# Nanobody mutations against a YdhG-like protein

The target is a YdhG-like domain-containing protein from Pelagimonas.

Target sequence: MDAQITAELDAAVVELLLEICPEVRFVPKYGGKLFEAVAGDASSQFGGYFFYKNHMNIEFTKGVNLADPTGILHGAGKLRRHIKITSMQELQTAAVRELIGQAADRA

Starting nanobody, numbered sequentially along the chain: EVQLQASGGGLVQAGGSLRLSCAASRSIKRSIYMGWYRQAPGKQRELVASINIYDFIIYPDSVKGRFAISRDNAENTVYLQMNSLKPEDTAVYYCNTLLSRRDQFWGQGTQVTVSS

The predicted pose of the binder on its target:
């Protein structure tokens, strides 16, 4: 993914997470950044974001438990789900904010 | 409302190094993003380095391994260390900051000229 687009999406994810979960920490792991709700507590990690060649994923550790009325969650795993983001417009939707809010509340 | 002052440009031979500084008039501790951009004559402005509030850093391939961004929150300053400079790096370099996605501020540019 283009470095400038990657930087714009990164800044937007950081701002969105801080608005929803002001105490969140970002932990570099698995080639991405994990959302940690309680600083220093790995069990409080509830998701993360990962950049790929043409998109970004936002992953939810227990995404199976989230209400997804618009159907944007993907994944067939036991617990983990993700959303695929290709643009700022997709990131800045109410559906994405709501999923992050639910995940942060359950952490 | 944030004033940025970029400095440290100049003339340098290919293979040389320069360190750019971007001093902010206010605290950058809570800035979500700080970035360095460059623009050569007849070209579009392009990102050369960014660092977010958690010190996550992004470089385009054209400068990766040669340029390093860092910040000093105590001095309200962001740096760009440029090593192994090439004539293609000749440009006006600009810094910016985002307090939020809606509050973006740009500094004046500093000229970097790399002679062959």
């Amino acid at each position: 993914m283009d470095a400038q687009i990657t930087a714009e999406l990164d800044a937007a994810v950081v701002e969105l997470l801080l608005e929803i979960c002001p105490e969140v920490r970002f932990v570099p792991k698995y080639g991405g950044k994990l959302f940690e709700a309680v600083a220093g507590d790995a069990s409080s990690q509830f998701g993360g974001y990962f950049f790929y060649k043409n998109h970004m994923n936002i992953e939810f550790t227990k995404g199976v438990n989230l209400a997804d009325p618009t159907g944007i969650l993907h994944g067939a795993g036991k617990l983990r789900r993700h959303i695929k983001i290709t643009s700022m417009q997709e990131l800045q939707t109410a559906a994405v904010r709501e999923l992050i809010g639910q995940a942060a509340d359950r952490a | 409302e944030v004033q940025l002052q970029a400095s440290g440009g100049g003339l340098v031979q290919a293979g040389g190094s320069l360190r750019l500084s971007c001093a902010a008039s206010r605290s950058i501790k809570r800035s979500i993003y700080m970035g360095w951009y460059r623009q050569a004559p007849g070209k579009q402005r392009e990102l050369v380095a960014s660092i977010n509030i958690y010190d996550f850093i992004i470089y385009p391939d054209s400068v990766k391994g040669r340029f390093a961004i860092s910040r000093d929150n105590a001095e309200n300053t962001v740096y760009l260390q440029m090593n192994s400079l090439k004539p293609e790096d000749t440009a006006v370099y600009y810094c910016n900051t985002l307090l939020s996605r809606r509050d973006q501020f740009w500094g004046q540019g500093t000229q970097v000229t790399v002679s062959s």

All structures and binding effects here are predicted by computation, and none is measured.

## 1. Y54F

Q: The starting nanobody is the first template. What does Y54F in CDR2 do?

A: It gives a predicted gain and becomes the template. Tyr54 touches target Val14 and Phe26 and hydrogen-bonds to the Val24 backbone. Phe54 gives up that bond, keeps the packing and adds target Arg25, while binder Ile58 reaches target Asp10. This largely nonpolar patch may prefer a ring without a hydroxyl.

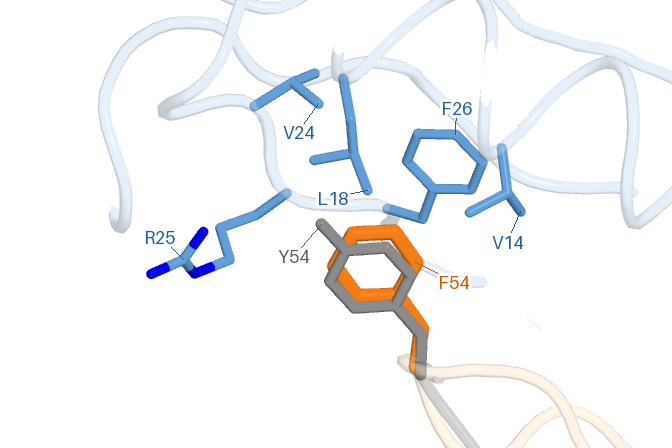
Y54F, with the old side chain gray, the new one orange, and target residues including Val14, Arg25 and Phe26 blue. Each close-up shows one of several predicted models, with close polar atoms joined by dashes; the text goes by what most predictions agree on, which may be fewer bonds.

## 2. I32R

Q: How does I32R in CDR1 fare?

A: The predicted loss is large, so the template stays. Ile32 rests against Val14 and Glu15 on a target helix. Arg32 cannot be placed reliably, so disrupted hydrophobic packing is only a plausible explanation.

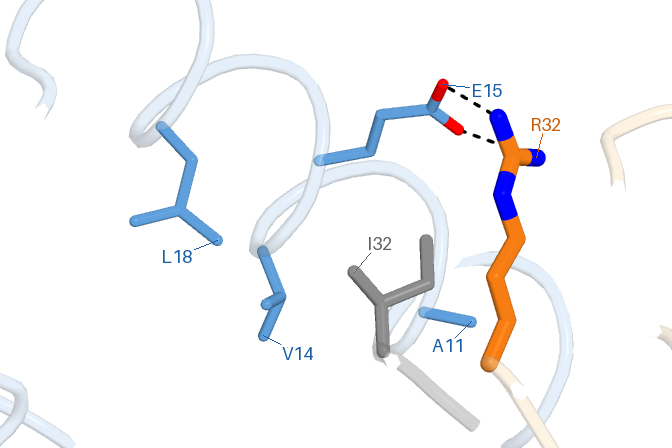
I32R with target Ala11, Val14, Glu15 and Leu18.

## 3. F54R

Q: What happens when F54R puts a charge in CDR2?

A: A large predicted loss follows. Arg54 still meets target Val14 and Phe26, exchanging Arg25 for Leu18, but binder Ile32 loses target Val14. A flexible, charged side chain probably replaces the ring poorly among these hydrophobic residues.

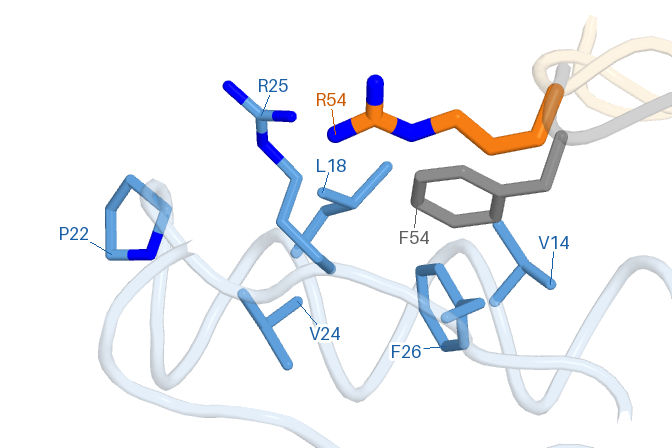
F54R with target Val14, Leu18, Arg25 and Phe26.

## 4. Y33Q

Q: Y33Q replaces a CDR1 ring with an amide. What is the result?

A: This is a predicted gain, and Gln33 joins Phe54 in the template. Like the tyrosine, it touches target Ala11, but it also hydrogen-bonds to the Ala7 backbone. Small alanines leave the helix backbone accessible, which may suit a slender polar side chain.

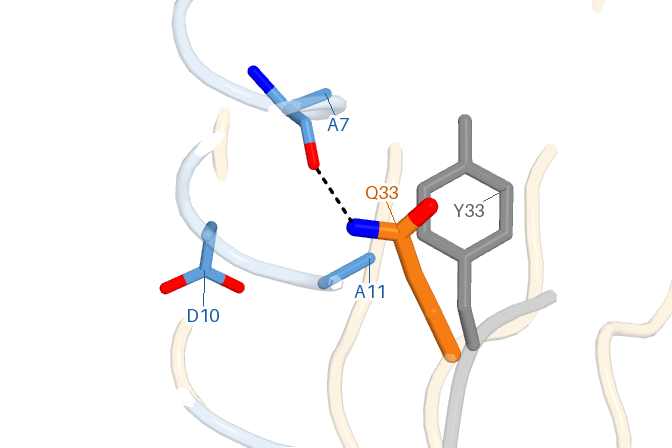
Y33Q with target Ala7, Asp10 and Ala11.

## 5. I58W and Y59F

Q: How do the CDR2 mutations I58W and Y59F perform together?

A: They produce a predicted loss. Ile58 lies along target Ala3, Thr6, Ala7 and Asp10, whereas Trp58 leaves both alanines and reaches Phe51. Binder residue 59 only grazes target Ala3 in either form. Tryptophan may fit the helix less well, but neither mutation is tested alone.

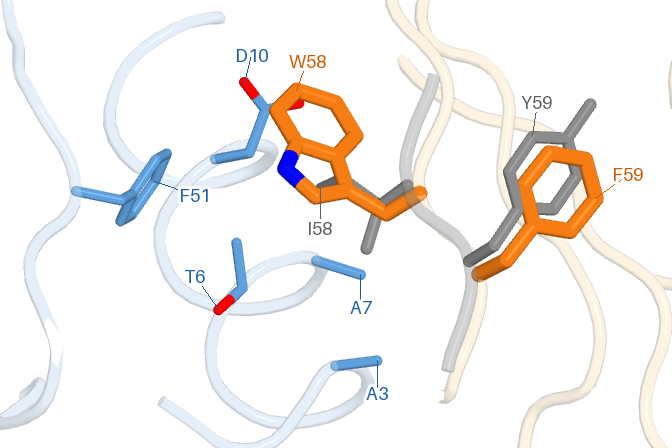
I58W and Y59F with target Ala3, Thr6, Ala7, Asp10 and Phe51.

## 6. Q33W

Q: What does Q33W in CDR1 do?

A: It causes a large predicted loss. Trp33 sits against target Ala7 and Ala11 without glutamine's backbone hydrogen bond, and binder Asn52 loses target Val14. Together with the tyrosine result, this suggests that bulky rings suit the spot less well than an amide.

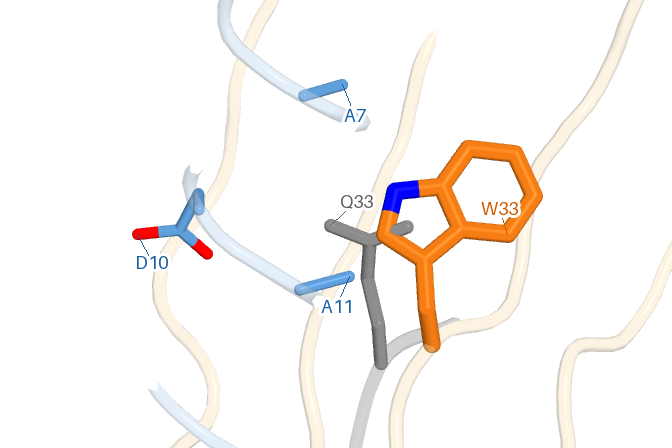
Q33W with target Ala7, Asp10 and Ala11.

## 7. F54V

Q: F54V puts a small, branched side chain in CDR2. How does it compare?

A: The variant shows a predicted loss. In this template Phe54 spans target Val24, Arg25 and Phe26; Val54 keeps only Phe26 of these and adds Lys33. Valine is hydrophobic but probably too short to cover the patch.

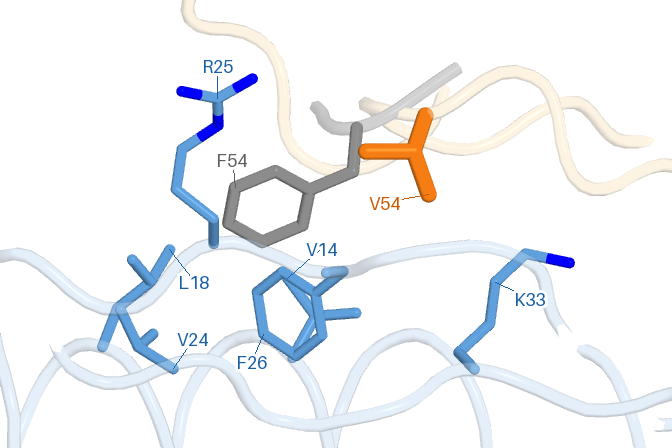
F54V with target Val24, Arg25, Phe26 and Lys33.

## 8. F54L

Q: What about F54L at the same position?

A: Here the predicted loss is large. Leu54 retains target Phe26 but loses Val24 and Arg25, again suggesting that the flat ring matters. The contacts do not clearly explain why leucine fares worse than the smaller valine.

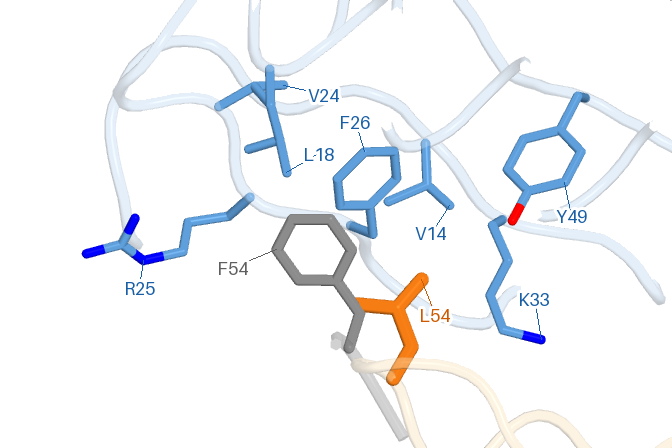
F54L with target Val24, Arg25 and Phe26.

## 9. S50R and L98V

Q: What follows from S50R in CDR2 with L98V in CDR3?

A: The pair brings a predicted loss. Arg50, like serine, only brushes target Ala7, and Val98 lacks leucine's faint contact with target Ala11. Elsewhere, target Gln4 loses binder Leu47 but gains a hydrogen bond from binder Tyr37. These mixed changes leave the cause unclear.

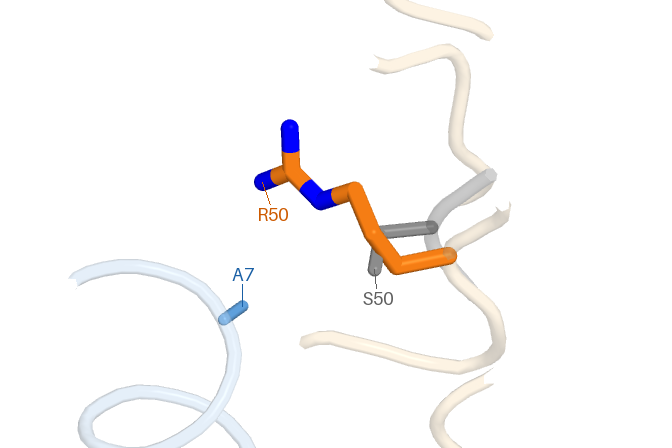
S50R with target Ala7.

## 10. F56W and S100R

Q: How does F56W in CDR2 fare alongside S100R in CDR3?

A: A loss is predicted. Trp56 keeps target Phe26 and Lys33 but trades Val27 and Pro28 for Tyr49, while binder Phe54 loses target Val24 and Arg25. Arg100 hardly engages target Glu15, just as serine did, despite the opposite charge. The larger ring may disturb CDR2, though the mutations' effects cannot be separated.

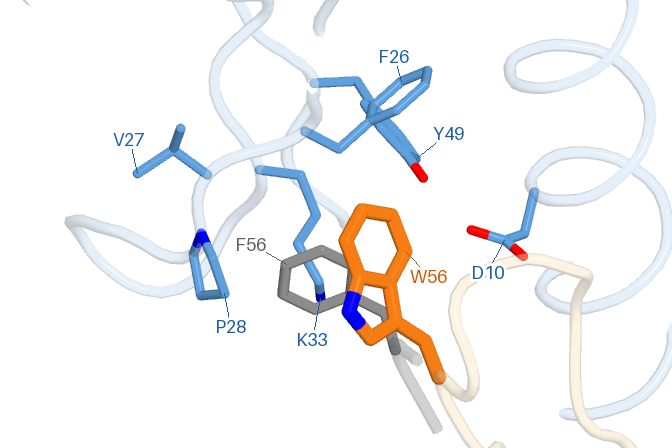
F56W with target Phe26, Val27, Pro28, Lys33 and Tyr49.

## 11. S50D and F54Y

Q: What is the effect of combining S50D and F54Y in CDR2?

A: The result is a large predicted loss. In the template, Ser50 skims target Ala7 and Phe54 covers target Val24 to Phe26. The variant's modelled arrangement is too uncertain to read contacts from. Tyr54 was less favorable earlier, but the new charge could also contribute.

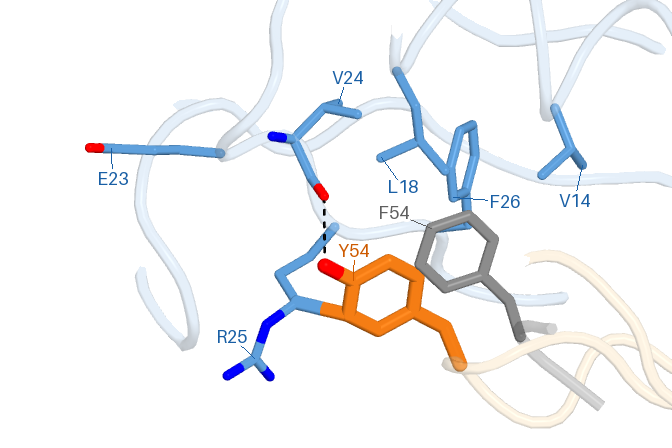
F54Y with target Val14, Val24, Arg25 and Phe26.

## 12. M34N and L98V

Q: What happens with M34N in CDR1 and L98V in CDR3?

A: Predicted binding is essentially unchanged, and the template stays. Neither Met34 nor Asn34 makes lasting contact with the target, and Val98 sheds only a marginal touch on target Ala11. This hints, without proof, that S50R drives the loss in variant 9.

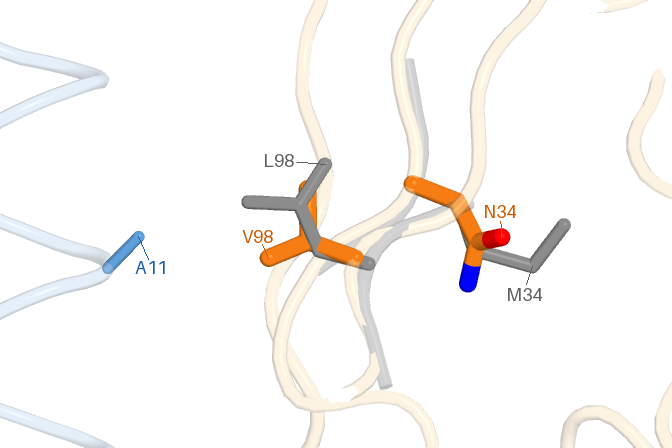
M34N and L98V with target Ala11.

## 13. F56Y

Q: F56Y adds a hydroxyl to a CDR2 ring. What changes?

A: The prediction is about level, so the mutation is not kept. Tyr56 holds target Lys33 and exchanges Phe26, Val27 and Pro28 for Phe51. Binder Gln33 and Asn52 gain hydrogen bonds to target Asp10 and Tyr49, respectively, perhaps just offsetting the lost packing.

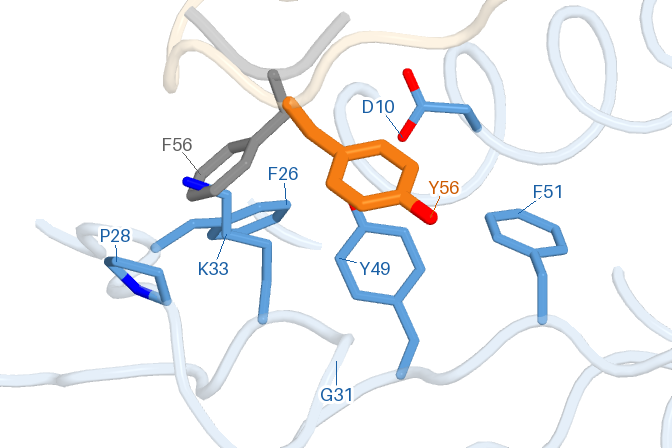
F56Y with target Asp10, Phe26, Lys33, Tyr49 and Phe51.

## 14. R101I

Q: What does removing a CDR3 charge with R101I do?

A: Neither gain nor loss is predicted, and Arg101 stays. Ile101 loses target Met88 but preserves contact with Ala11, Ala12 and Glu15. The hydrogen bond to target Glu15 comes from the binder's backbone and survives, which may explain the tolerance.

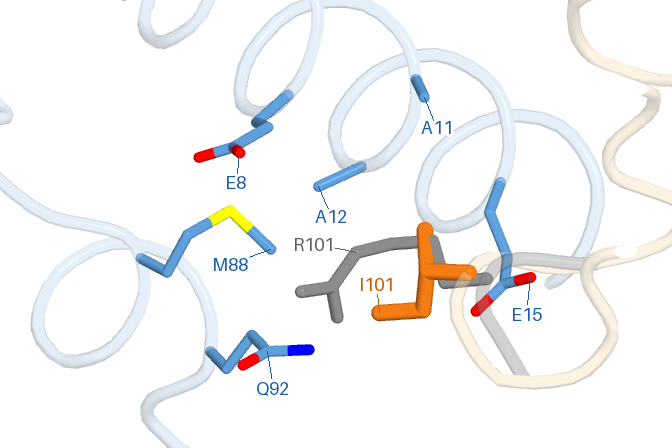
R101I with target Ala11, Ala12, Glu15 and Met88.

## 15. I53R and F56M

Q: How do I53R and F56M, both in CDR2, perform?

A: They yield a predicted gain, and both enter the template. Arg53 settles against target Leu18, which Ile53 only grazed, although it nears the like charge of target Arg25. Met56 keeps target Lys33 and moves from Phe26, Val27 and Pro28 to Asp10, Gly32, Tyr49 and Phe51. Its flexibility may help it fit between helix and strands, but neither mutation can be credited alone. The hydrogen bonds gained in variant 13 reappear, though they brought no net benefit there.

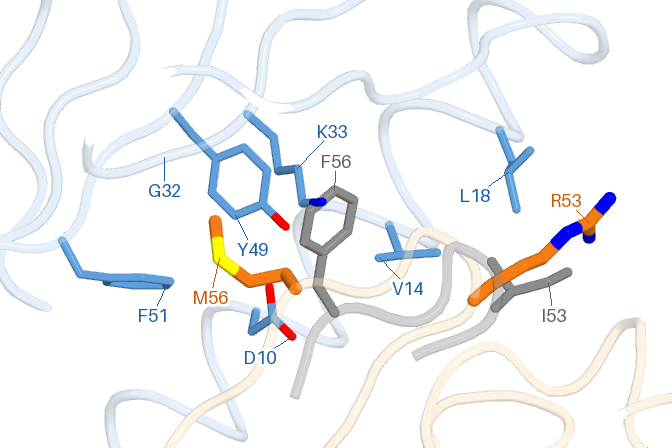
I53R and F56M with target Asp10, Leu18, Gly32, Lys33, Tyr49 and Phe51.

## 16. F54Y and M56F

Q: What do F54Y and M56F in CDR2 do to this template?

A: They lead to a large predicted loss. Tyr54 keeps target Val14, Phe26 and a backbone hydrogen bond to Lys33, but loses Leu18, Val24 and Arg25. Phe56 lacks methionine's contacts with target Gly32 and Tyr49. Reduced packing at either position could be responsible.

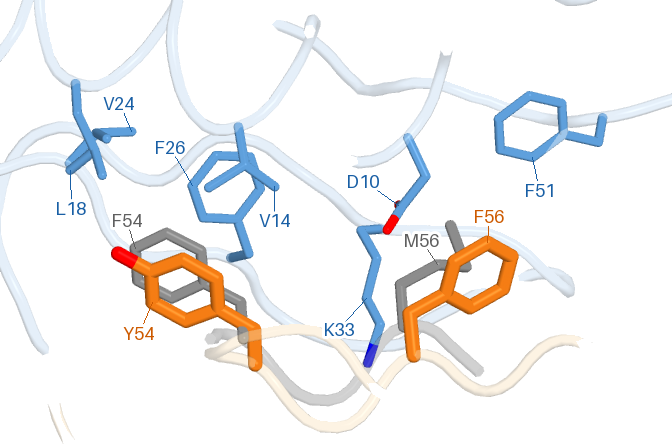
F54Y and M56F with target Asp10, Val14, Leu18, Phe26, Lys33 and Phe51.

## What the predictions favor

The best design is variant 15, carrying Y33Q, I53R, F54 from the Y54F mutation, and F56M. It shows a large predicted gain over the start, with a confidently modelled interface.

Final sequence: EVQLQASGGGLVQAGGSLRLSCAASRSIKRSIQMGWYRQAPGKQRELVASINRFDMIIYPDSVKGRFAISRDNAENTVYLQMNSLKPEDTAVYYCNTLLSRRDQFWGQGTQVTVSS

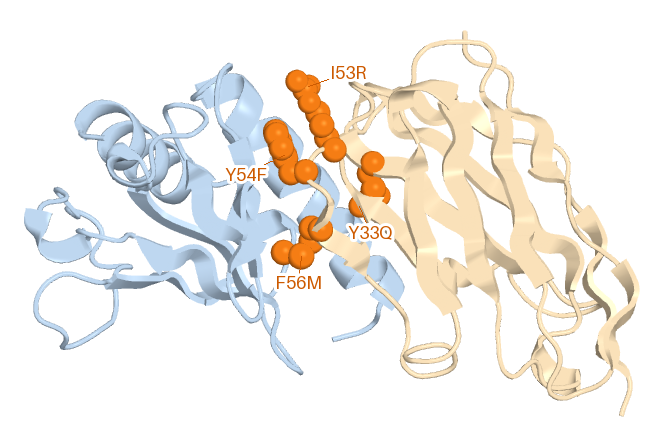
The final complex, with the target pale blue, the binder pale orange and side chains that differ from the start as orange spheres.

Along the target helix, the predictions favor a slim hydrogen-bonding residue amid aliphatic packing. Binder Gln33 bonds to the target's Ala7 backbone and Asp10, with binder Ile32 and Ile58 resting on the same helix. Binder Asn52 links target Asp10 and Tyr49, and framework Leu47 and Pro60 touch target Ala3, though these binder positions are never varied. Binder Arg101 forms a salt bridge with target Glu15, yet isoleucine does about as well in an earlier template.

At binder position 54, phenylalanine is favored over every alternative tried, covering target Val14, Leu18 and Val24 to Phe26. Beside it, the long, flexible Arg53 and Met56 are favored as a pair.

The predictions argue against tyrosine, arginine, valine or leucine at binder position 54, bulky rings at 33 and arginine at 32. Tryptophan at 56 or 58 and a charge at 50 also look unfavorable, but that evidence comes only from paired mutations.